The starting design was a helical minibinder of 64 residues, set against an HTH MarR-type domain-containing protein from Cupriavidus. All structures and outcomes described here were predicted by computer, and none was measured.

Target sequence: MSRTTPPPAAFDGYLTQHLARAHAAVQARLEAALAAEGVQVEHWKVLRVLADAHGHAMGEVAQSLLMHPPTLTKLVDKMIAQGLAMRSPDSADNRRVLLYATDQGLELSARLDALVQAHEDSLVHRLGAAKARQLRTLLSTLDETRGPAPG

Starting binder sequence: MRELLEAYEEVVRIDPLFRDSPMGRVARRLRERHGPAQALAFLRAERENLEAHPEFWERRRRRR

The binder's third helix lay across the target's strands, with Phe42 against target Met86 and Tyr100. Binder Ser21 and the start of the second helix met the target helix bearing Asp103 and Leu106, while binder His53 and Phe56 covered the area around target Gly83. Two acidic binder residues, Asp15 and Glu46, sat near the similarly charged Asp103. Each variant was compared with its parent, the best design up to that point.

Changing asparagine 49 to tyrosine, in the third helix, was predicted to be very harmful. The asparagine had only grazed target Gly83, Ala85, Met86 and Thr102, and the variant could not be placed with confidence. The ring may have been too large for that space.

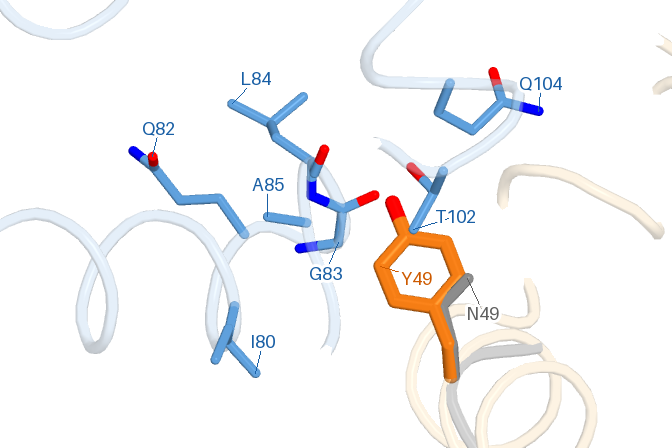
Asparagine 49 to tyrosine, overlaid on the parent's pose near target Gly83, Ala85 and Thr102, with the old side chain gray, the new one orange and target residues blue. These views use one predicted model apiece and draw its polar contacts as dashes; the text follows the consensus of the predictions, so the two can differ.

Serine 21 to phenylalanine, in the loop before the second helix, ranked far worse. The serine had hydrogen-bonded to target Asp103, which a phenyl ring cannot do, and no reliable pose emerged.

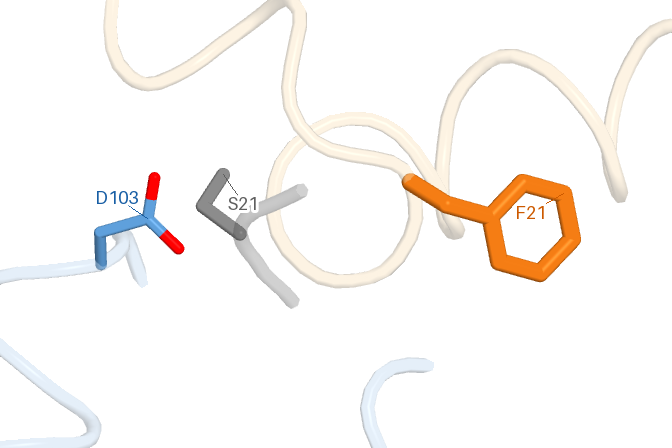
Serine 21 to phenylalanine, overlaid on the parent's pose beside target Asp103.

Serine 21 to tyrosine, together with arginine 60 to asparagine in the fourth helix, was far inferior by the score. The pair replaced the serine bonded to target Asp103 and removed a positive charge lying loosely near Asp103 and Gln104. The pose was uncertain, and neither substitution could be blamed separately.

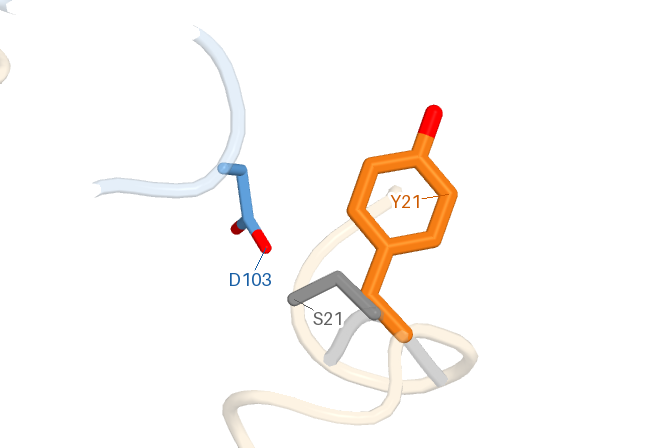
Serine 21 to tyrosine, overlaid on the parent's pose beside target Asp103.

Combining asparagine 49 to serine with histidine 53 to aspartate had a strongly negative predicted effect. The histidine, in the loop after the third helix, had hydrogen-bonded to the backbone of target Ala81 and Gly83. Aspartate would probably suit backbone carbonyls poorly, but with two changes and no dependable pose, the cause stayed open.

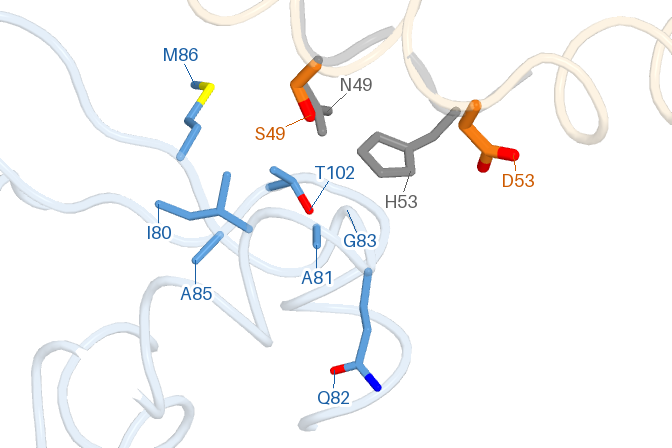
Histidine 53 to aspartate and asparagine 49 to serine, overlaid on the parent's pose near target Ala81, Gly83 and Met86.

Glutamate 46 to tyrosine, in the third helix, was predicted to strengthen binding. Tyrosine kept the contact with target Met86 and offered a hydrogen bond to Asp103, where glutamate had presented a like charge. Relief of that repulsion plausibly contributed, and this variant became the parent.

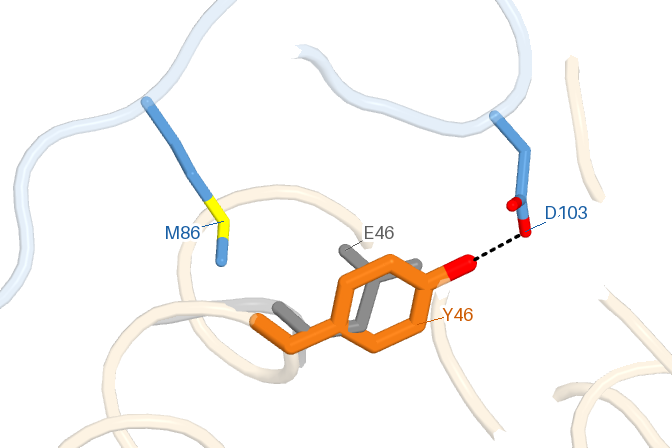
Glutamate 46 to tyrosine, with target Met86 and Asp103.

Glutamine 38 to methionine, early in the third helix, ranked about level and was not kept. Glutamine had hydrogen-bonded to target Pro89 and Ser91, whereas methionine rested against Asp90 with a backbone hydrogen bond to Ser91. The new packing may have offset the lost polar contacts.

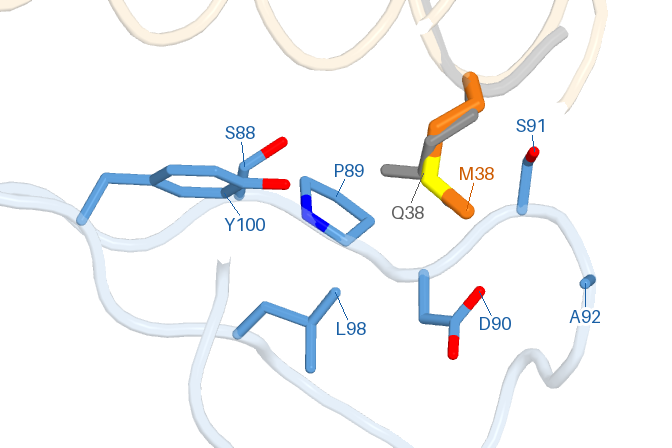
Glutamine 38 to methionine, with target Pro89, Asp90 and Ser91.

Histidine 53 to asparagine was predicted to be harmless but no help, so histidine stayed. Hydrogen bonds to the backbone of target Ile80 and Gly83 gave way to faint contact with Ile80 and Ala81, and binder Tyr46 lost its bond to Asp103. The contacts did not explain why these losses cost so little.

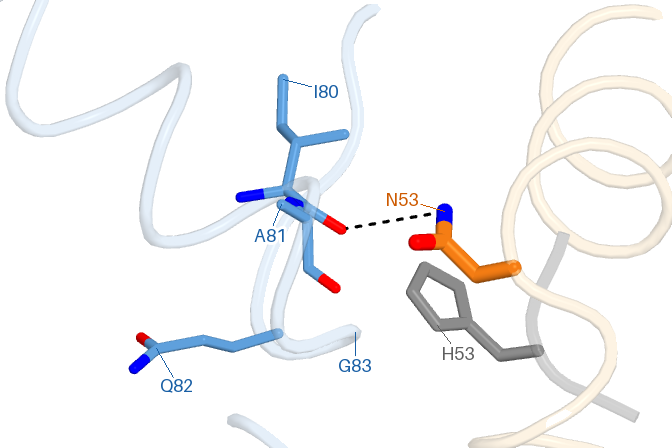
Histidine 53 to asparagine, with target Ile80 through Gly83.

Asparagine 49 to valine ranked better and was carried forward. Valine settled against target Met86 and Thr102, which asparagine had only skimmed. A compact nonpolar group apparently fitted where tyrosine had been too bulky. Other contacts shifted too: binder Pro22 reached target Asp103, while Ser21 lost its hydrogen bond there.

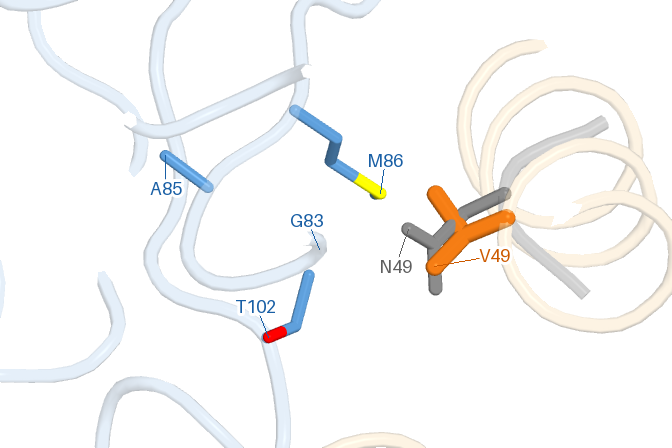
Asparagine 49 to valine, with target Gly83, Ala85, Met86 and Thr102.

Arginine 29 to histidine, in the second helix, plus histidine 53 to tryptophan was predicted to weaken binding greatly. Position 29 still touched target His54 but lost its hydrogen bond to the Ala53 backbone. Tryptophan covered target Ala81 through Gly83 without histidine's bonds to their backbone. Either change, or both, could have been responsible.

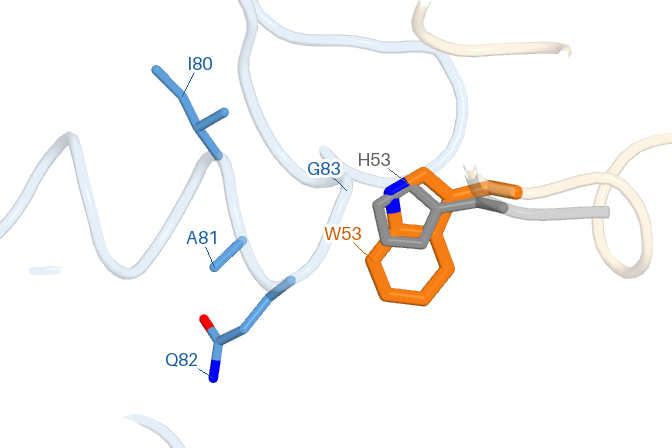
Histidine 53 to tryptophan, with target Ile80 through Gly83.

For methionine 23 to serine with tryptophan 57 to alanine, the predicted effect was positive, and both entered the parent. At the start of the second helix, serine gave up methionine's packing against target Ala101, Thr102 and Asp103, but kept the backbone hydrogen bond to Asp103 and added one from its side chain. Binder Ser21 also regained its bond. Position 57, in the fourth helix, had no lasting target contact either way. The added hydrogen bonds offered a plausible explanation, although neither substitution was tested alone.

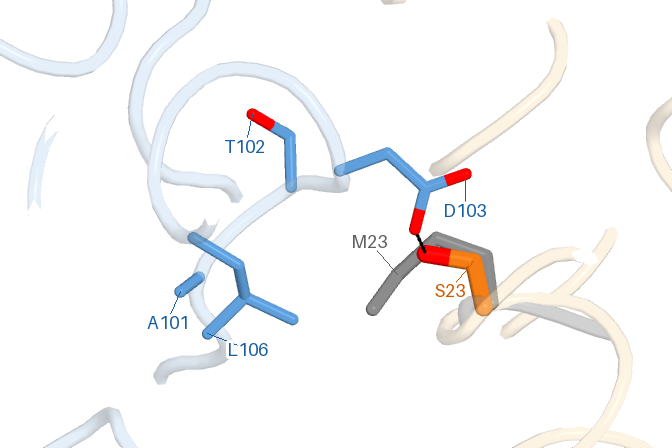
Methionine 23 to serine, with target Ala101, Thr102, Asp103 and Leu106.

Isoleucine 14 to leucine, in the first helix, left the ranking essentially unchanged and was dropped. Neither residue steadily touched the target, though neighbouring Asp15 no longer sat near target Asp103.

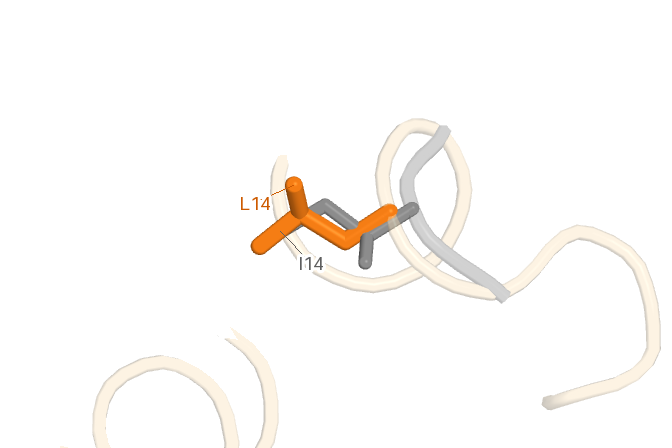
Isoleucine 14 to leucine, with no target residue close enough to draw.

Valine 26 to alanine, in the second helix, was comparable by the score and was not adopted. Packing against target Tyr100 disappeared, as did binder Arg29's hydrogen bonds. New bonds from binder Arg33 to target His54 and from binder Gln38 to Tyr100 may have helped compensate.

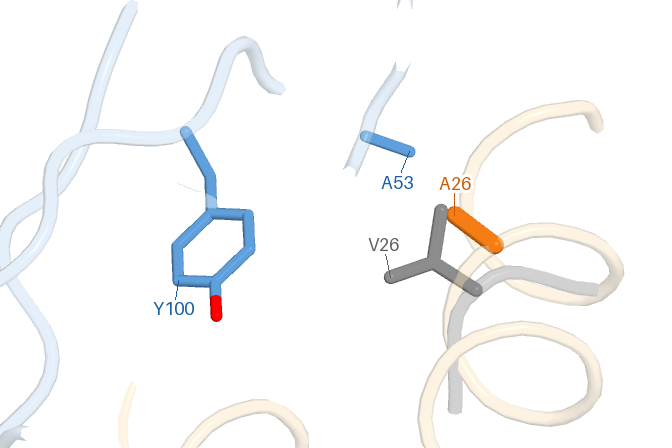
Valine 26 to alanine, with target Ala53 and Tyr100.

The predicted effect of leucine 4 to alanine was neutral, and the parent stood. This first-helix position made no persistent target contact with either side chain.

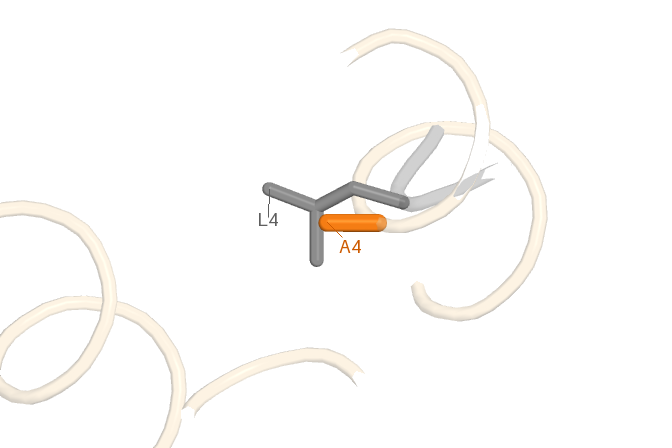
Leucine 4 to alanine, with no target residue within drawing range.

Serine 21 to glutamate was predicted to be very harmful. It replaced a hydrogen-bond donor beside target Asp103 with a negative charge, and no trustworthy pose resulted. Since phenylalanine had also fared badly, small size probably mattered here as well as charge.

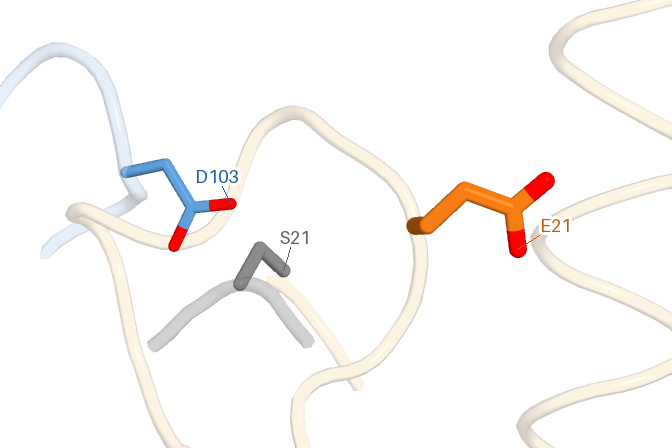
Serine 21 to glutamate, overlaid on the parent's pose beside target Asp103.

Tyrosine 46 to alanine with phenylalanine 56 to leucine ranked alongside the parent and was not retained. Alanine kept contact with target Met86 but lost Thr102 and Asp103, while leucine, in the fourth helix, kept Gln104 but lost Gly83. This suggested that the earlier gain at position 46 owed more to removing glutamate than to adding tyrosine, though the second substitution clouded the comparison.

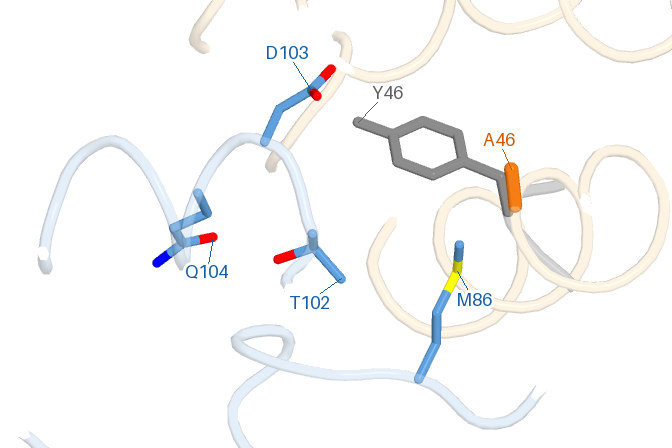
Tyrosine 46 to alanine, with target Met86, Thr102, Asp103 and Gln104.

Glutamate 32 to arginine, in the second helix, was predicted to be neither helpful nor harmful and was left out. Neither side chain engaged the target steadily, which probably explained why reversing the charge mattered little.

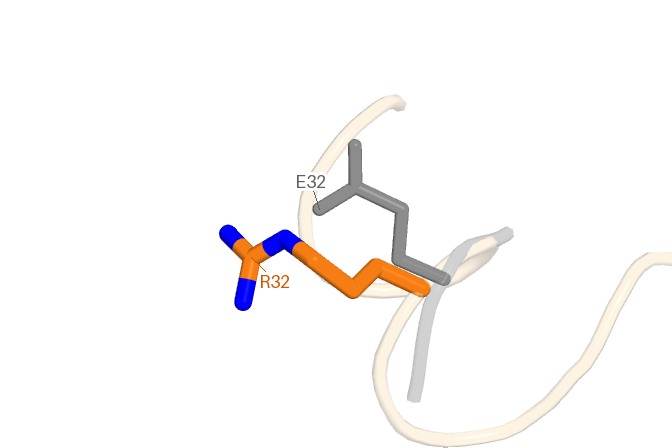
Glutamate 32 to arginine, with no target residue near enough to show.

The best design ranked far better than the start. It carried glutamate 46 to tyrosine, asparagine 49 to valine, methionine 23 to serine and tryptophan 57 to alanine.

Final binder sequence: MRELLEAYEEVVRIDPLFRDSPSGRVARRLRERHGPAQALAFLRAYREVLEAHPEFAERRRRRR

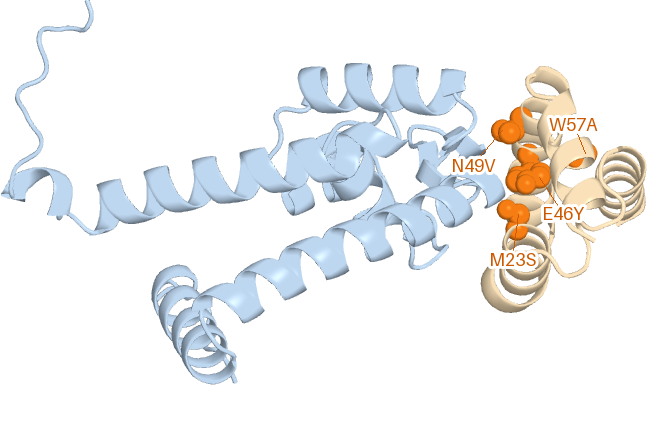
The final complex, with the target pale blue, the binder pale orange and the side chains that differ from the start as orange spheres.

The predictions favored a binder that surrounded target Asp103 with hydrogen-bond donors and positive charge. In the confidently modelled final interface, binder Ser21, Ser23 and Tyr46 bonded to it and Arg60 formed a salt bridge with it, while Arg63 paired with target Glu107. They also favored nonpolar cover over target Met86, Tyr100 and Thr102, supplied in part by binder Phe42, which was never varied, and a compact valine at 49.

Binder positions 26 and 38 tolerated the changes tried, as did the noncontacting 4, 14 and 32, and position 46 seemed chiefly to need an uncharged residue. Position 53 accepted histidine or asparagine, while aspartate and tryptophan appeared only in poorly ranked pairs. The clearest things to avoid, by these predictions, were a bulky or acidic residue at 21, a large ring at 49 and a negative charge at 46.